The target is a BclA C-terminal domain-containing protein from Eubacteriales.

Target sequence: MANGTQITLKPGYYLVSYHVSVYLRSAGFMQVTPSYNGAPHLELGIYSRTSEASTVGGSNTIVISVPSDTNFTLTYNSNAMSVEGAATVSVVKLQA

Starting nanobody, numbered sequentially along the chain: EVQLVESGGGLVQAGGSLRLSCVASGITLEQHFLAWYRQPPGNERDWVATIVDDFLQYADSVKGRFTVSRDNAKNTLYLQMNSLEPEDTATYYCWDRENNIWGQGTLVTVSS

Structure prediction before any mutation:
């Protein structure tokens, strides 16, 4: 899995959707954390756990308010070796 | 029934130390994704530290000063806070992701 996706956002409101999947080669977890507005937001992330070698993953869609220029990034962490990683991020700026 | 209760907050001088505890009842914390957050006065709740299994994560602002740990026998999550700065002033909350529950918070005030 790459060390993150980075998208620069100008002020506004955005609908952001992301999907991540990986194959974990042993028991463990995957954690994908969105960061924006200068902070990580773990509670909005993807967390998935397996008791044996298996595919794990998930998706989330959030609406965020960007008061000033920010980078939107996804950070991947795990305690097991992962392969076959795939990630999709879609961003739509919303009109007030 | 299911509760997380934080304790250990208080008033401390800059440079000092505090140890926060988060005791769970009605659930077992072992192998759970557990985190500490803090809410500075007038601000949003910010992530501080995470422990899941033996994997530890820290916000950049607290790396090297704070340590998260868990005692499974006591069903308790800890946050050891050293070299405290006035910017660490906040209400600290523990979070159990599997059950999506938060504690009531414990106030930490760091005076200069």

Every structure and binding outcome here was computed, and none was measured.

## Trial 1: Asp53His/Arg97Gly

Asp53His/Arg97Gly was predicted to be strongly unfavorable for binding. In the starting binder, Asp53 in CDR2 formed a salt bridge with target Arg49 and a hydrogen bond with target Asn79. Arg97 in CDR3 hydrogen-bonded to the target backbone at Leu42 and Gly45 and lay against Tyr47. The variant could not be placed reliably on the target, and either mutation might have been responsible.

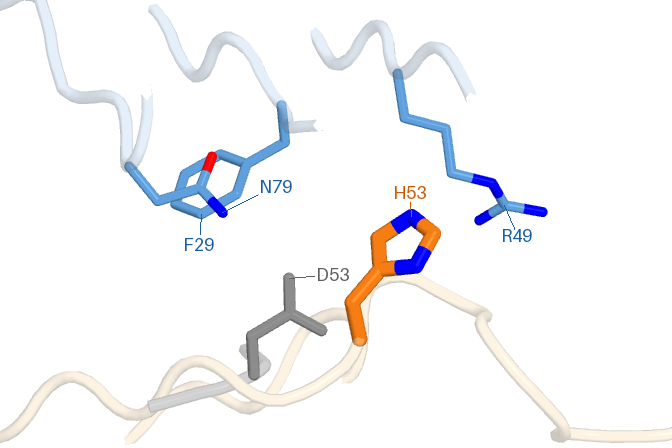
Asp53His near target Phe29, Arg49 and Asn79, with the old side chain gray, the new one orange and target residues blue. Throughout, dashed lines are the polar contacts of just the one model drawn; the text follows the consensus of the predictions, so the two can differ.

## Trial 2: Phe55His

Phe55His in CDR2 gave what was likely a poorer binder than the running best. Phenylalanine had packed against target Phe29 and Asn77, whereas histidine met Phe29 and Asn79. The smaller, more polar ring probably made a less suitable partner for the target's aromatic side chain.

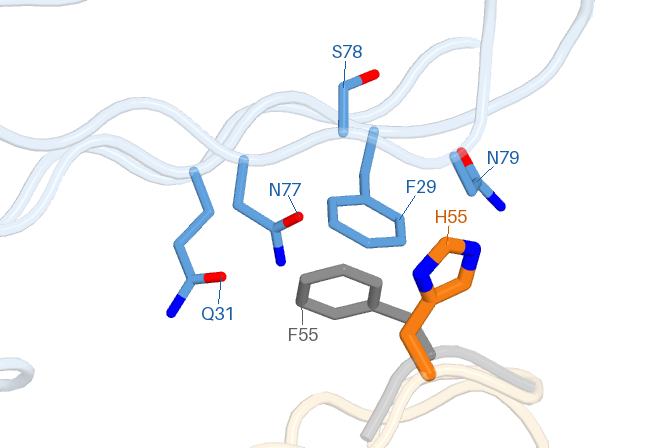
Phe55His with target Phe29, Gln31, Asn77 and Asn79.

## Trial 3: Phe33Trp/Arg97Lys

The model indicated that Phe33Trp/Arg97Lys greatly weakened the interface. Phe33 in CDR1 had rested against target Gln31, Leu42 and Tyr47, but the variant had no dependable binding geometry. Tryptophan added bulk and lysine kept the charge of Arg97 without its guanidinium group; their effects could not be separated.

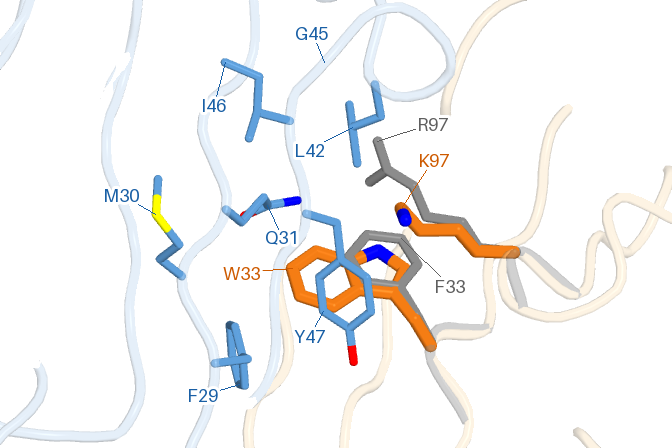
Phe33Trp/Arg97Lys laid onto the earlier design's pose, near target Gln31, Leu42, Gly45 and Tyr47.

## Trial 4: Val52Leu

Val52Leu in CDR2 weakened predicted binding. Valine had touched target Phe29, and leucine reached Tyr47 as well, while binder Thr50 gained contact with target Leu42. These added contacts did not explain the decline, though the longer side chain may have fitted awkwardly.

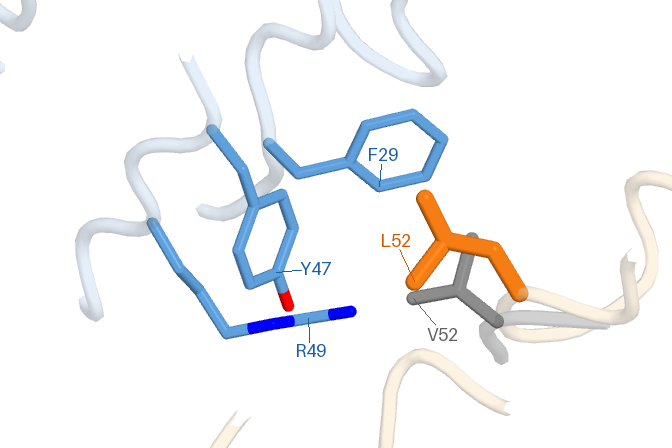
Val52Leu with target Phe29, Tyr47 and Arg49.

## Trial 5: Phe55Leu/Trp95Pro

The Phe55Leu/Trp95Pro variant probably bound far less strongly. It removed the ring that met target Phe29 and the CDR3 tryptophan that lay against target Glu43, and no convincing complex emerged. Proline may also have disturbed the backbone at the base of CDR3, but neither mutation was isolated.

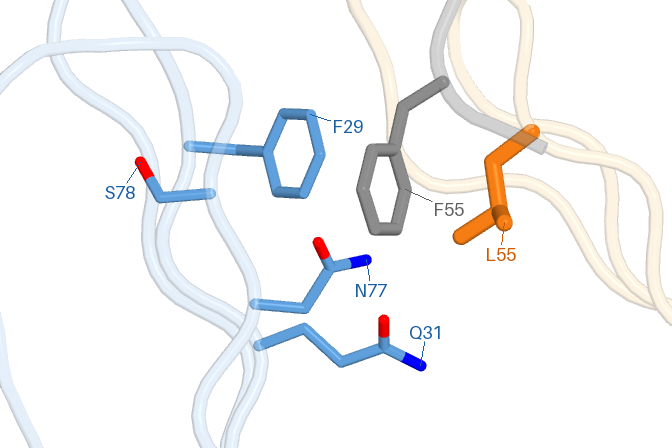
Phe55Leu with target Phe29, Gln31 and Asn77.

## Trial 6: Gln31Asn

Gln31Asn in the binder's CDR1 had essentially no predicted effect. Both glutamine and asparagine only grazed target Tyr47 and Arg49, so shortening this peripheral amide apparently cost little. The starting design remained the running best.

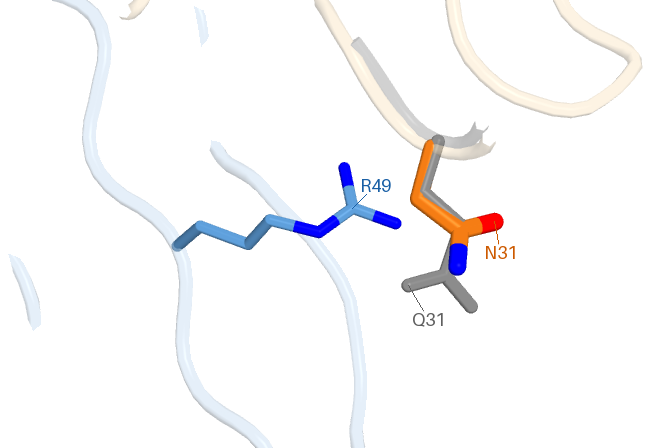
Binder Gln31Asn beside target Arg49.

## Trial 7: Trp95His

With Trp95His, the nanobody was likely a far poorer binder than the running best. The packing against target Glu43 gave way to an uncertain pose. Histidine has much less surface than tryptophan, and it may have been too small to cover the glutamate side chain or support the surrounding binder residues.

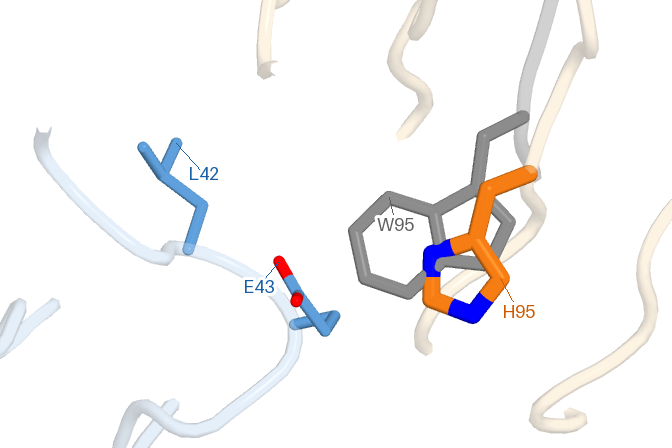
Trp95His with target Leu42 and Glu43.

## Trial 8: Phe33Arg/Arg97Ser

According to the model, Phe33Arg/Arg97Ser strengthened the interface, and both mutations were carried forward in the new running best. Arg33 still packed against target Leu42 and Tyr47 and now hydrogen-bonded to target Gln31. Ser97 gave up the bonds to the target backbone and merely brushed Tyr47. Elsewhere, binder Thr50 met target Leu42, binder Gln57 bonded to target Asn77, and binder Glu98 settled against target Tyr47.

Arginine's long stem and polar tip plausibly suited this mixed surface, and the small serine may have made room for it. The credit belonged to the pair, which also showed that the bonds made by Arg97 were dispensable in this setting.

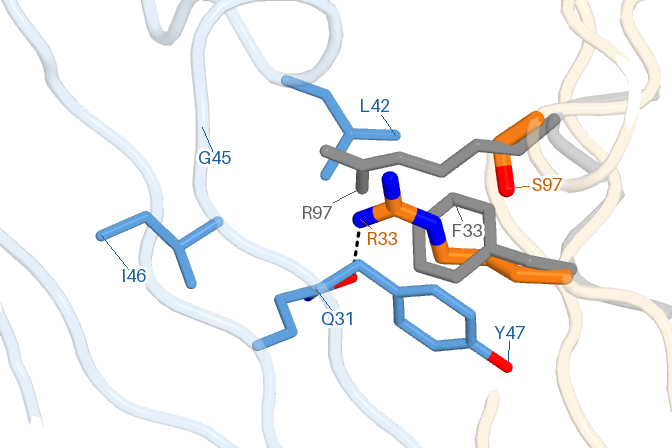
Phe33Arg/Arg97Ser with target Gln31, Leu42, Gly45 and Tyr47.

## Trial 9: Val52Pro

Val52Pro sharply reduced predicted binding. In the running best, valine touched both target Phe29 and Tyr47; with proline, the binder had no well-defined placement. The constrained backbone may have distorted CDR2 immediately before Asp53.

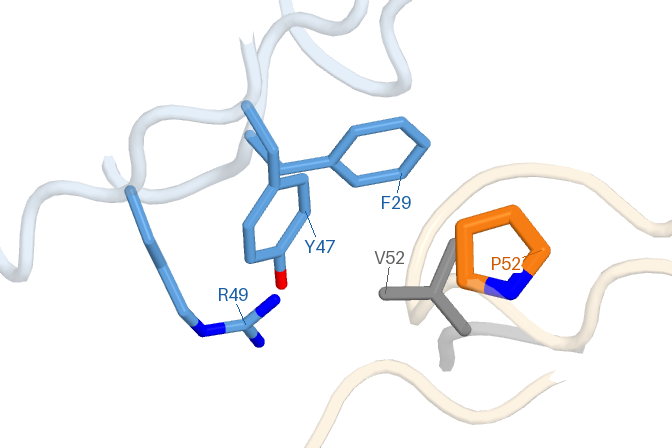
Val52Pro laid onto the earlier design's pose, near target Phe29, Tyr47 and Arg49.

## Trial 10: Arg33Leu

The Arg33Leu variant was expected to bind much less strongly. Leucine packed against target Gln31 and Tyr47, but could not hydrogen-bond to Gln31 and no longer reached Leu42. The hydrogen bonds from binder Gln57 to target Asn77 and from binder Glu98 to target Tyr47 also disappeared.

Binder Gln31 gained a backbone hydrogen bond to target Tyr47 and packing with Arg49, and binder Asp53 met target Phe29, evidently without compensating. Arg33 may therefore have helped organize contacts beyond its own.

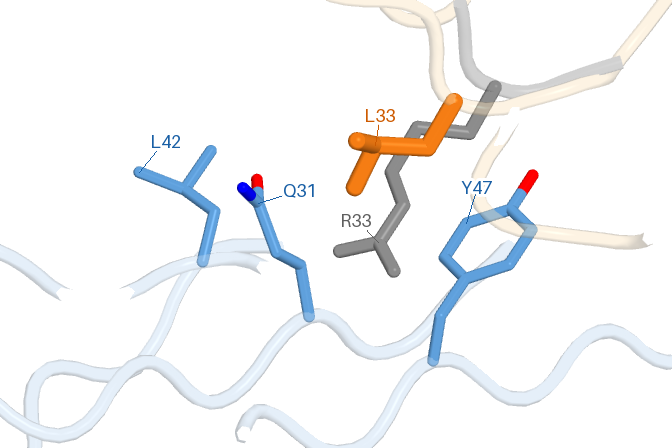
Arg33Leu with target Gln31, Leu42 and Tyr47.

## Trial 11: Glu98Lys

Glu98Lys in CDR3 was computed to be unfavorable. Glutamate had hydrogen-bonded to and packed against target Tyr47, whereas lysine kept no stable contact with the target. Binder Arg33 also lost touch with target Leu42. Reversing the charge removed a hydrogen-bond acceptor and may have unsettled that arginine.

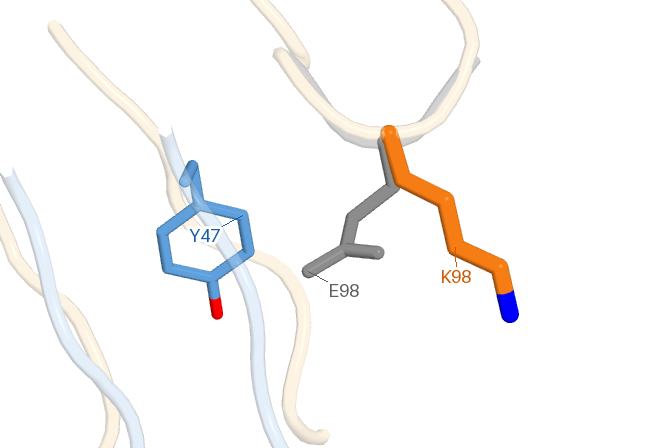
Glu98Lys beside target Tyr47.

## Trial 12: Asp53Asn

Asp53Asn likely made a much poorer binder than the running best, and its position on the target was unresolved. Asparagine is almost the same size as aspartate and can still form hydrogen bonds, but it is uncharged. This pointed to the salt bridge with target Arg49 as the important loss.

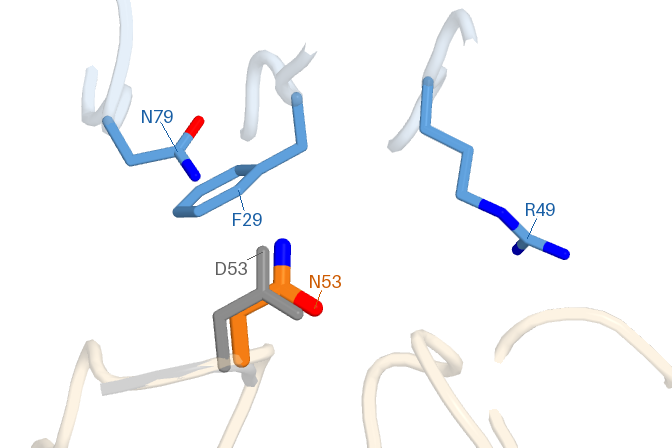
Asp53Asn with target Phe29, Arg49 and Asn79.

## Trial 13: Val52Phe/Gln57Ser

In the model, Val52Phe/Gln57Ser severely weakened the interface, leaving no trustworthy pose. Phenylalanine may have crowded target Phe29 and Tyr47, consistent with the leucine result. Serine was also probably too short to replace the hydrogen bonds from Gln57, in CDR2, to target Gln31 and Asn77. Either could have caused the drop.

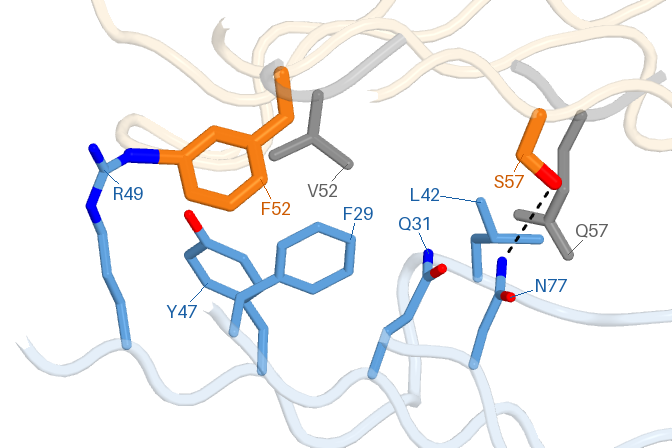
Val52Phe/Gln57Ser with target Phe29, Gln31, Tyr47 and Asn77.

## Trial 14: Thr50Ser/Phe55Leu

Thr50Ser/Phe55Leu, both in CDR2, lowered predicted binding substantially. Without threonine's methyl group, Ser50 scarcely reached target Leu42. Leu55 retained the packing against target Phe29 and Asn77, and binder Asp53 gained contact with Phe29. The small contact changes did not fully explain so large a decline, though both mutations reduced nonpolar surface.

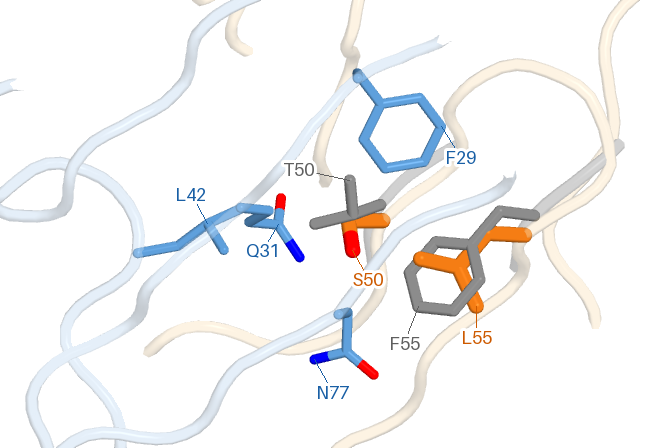
Thr50Ser/Phe55Leu with target Phe29, Gln31, Leu42 and Asn77.

## Trial 15: Asp53Thr

The Asp53Thr variant probably bound far more weakly and could not be positioned with confidence. Threonine's hydroxyl might have served as a partner for target Asn79, but it offered no charge for target Arg49. As with asparagine, polarity alone appeared insufficient.

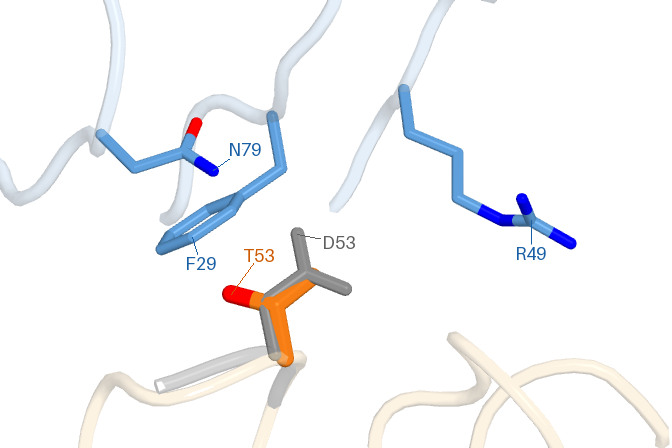
Asp53Thr with target Phe29, Arg49 and Asn79.

## Trial 16: Asp53Trp/Phe55Gly

Asp53Trp/Phe55Gly was predicted to be highly unfavorable, with no credible bound arrangement. It replaced the acid facing target Arg49 with a bulky ring and removed the side chain covering target Phe29 and Asn77. Given the single mutations at position 53, the lost charge may have been enough, although glycine could have contributed.

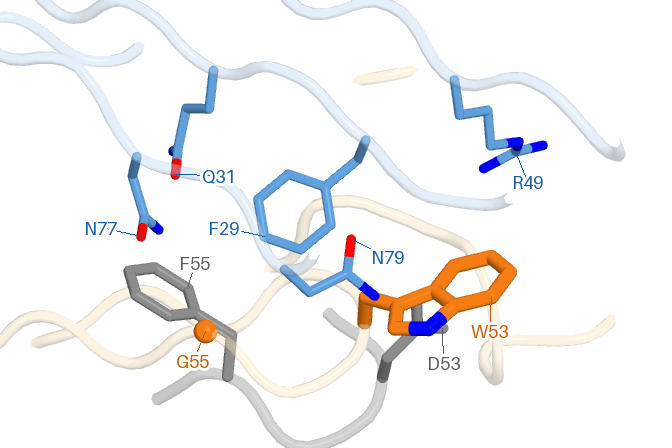
Asp53Trp/Phe55Gly with target Phe29, Arg49, Asn77 and Asn79.

## Trial 17: Thr50Val

Thr50Val gave what was likely a better binder, and it joined Arg33 and Ser97 in the running best. Valine packed against target Leu42 as threonine had, while binder Glu98 lost its packing on target Tyr47 but kept the hydrogen bond. No added contact explained the gain. Exchanging a hydroxyl for a methyl preserved the shape and probably avoided burying a polar group against leucine.

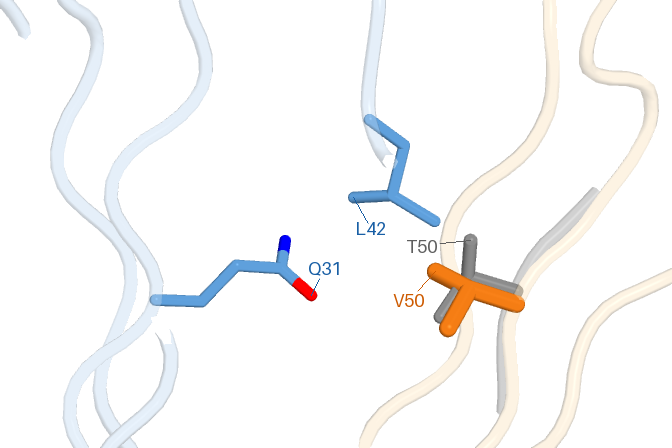
Thr50Val with target Gln31 and Leu42.

## Trial 18: Arg33Tyr/Phe55Ile

The model suggested that Arg33Tyr/Phe55Ile greatly weakened the interface, and it settled on no reliable complex. Rigid tyrosine may have been unable to reproduce arginine's bond to target Gln31, while isoleucine removed the aromatic partner of target Phe29. Their separate costs remained unknown.

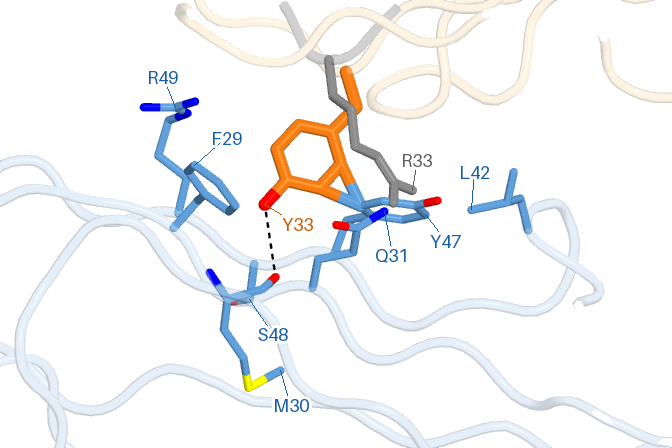
Arg33Tyr with target Gln31, Leu42, Tyr47 and Arg49.

## The final design and the target's preferences

The best design overall carried Phe33Arg/Thr50Val/Arg97Ser. It had a confidently modelled interface and was predicted to bind far better than the starting nanobody.

Final sequence: EVQLVESGGGLVQAGGSLRLSCVASGITLEQHRLAWYRQPPGNERDWVAVIVDDFLQYADSVKGRFTVSRDNAKNTLYLQMNSLEPEDTATYYCWDSENNIWGQGTLVTVSS

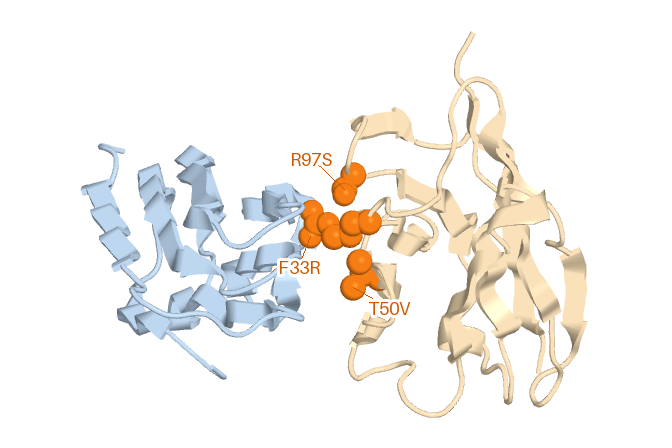
The whole final complex, with the target pale blue, the binder pale orange and side chains that differ from the start as orange spheres.

The predictions favored a negative charge at binder position 53, facing target Arg49 and Asn79. Around target Phe29, they favored compact valine at 52 and phenylalanine at 55. At target Leu42, nonpolar valine at 50 was preferred to threonine. Arginine at 33, introduced together with serine at 97, suited the mixed surface of target Gln31, Leu42 and Tyr47. Glutamate at 98 supplied an acceptor for target Tyr47, and tryptophan at 95 provided a broad ring against target Glu43.

Binder Gln57 bonded to target Gln31 and Asn77 but was never changed alone. In the framework, Tyr37 bonded to target Glu43 and Trp47 packed against target Pro40 and Leu42; neither was varied. Binder position 31 tolerated a shorter amide.

The predictions argued against neutralizing Asp53, reversing the charge of Glu98, shrinking Trp95, enlarging Val52 or replacing it with proline, and exchanging Arg33 for leucine. Every variant that lacked Phe55 also fared worse, although only histidine was tested alone. Overall, they favored side chains matched in size and polarity to each patch of the target over those that simply touched more of it.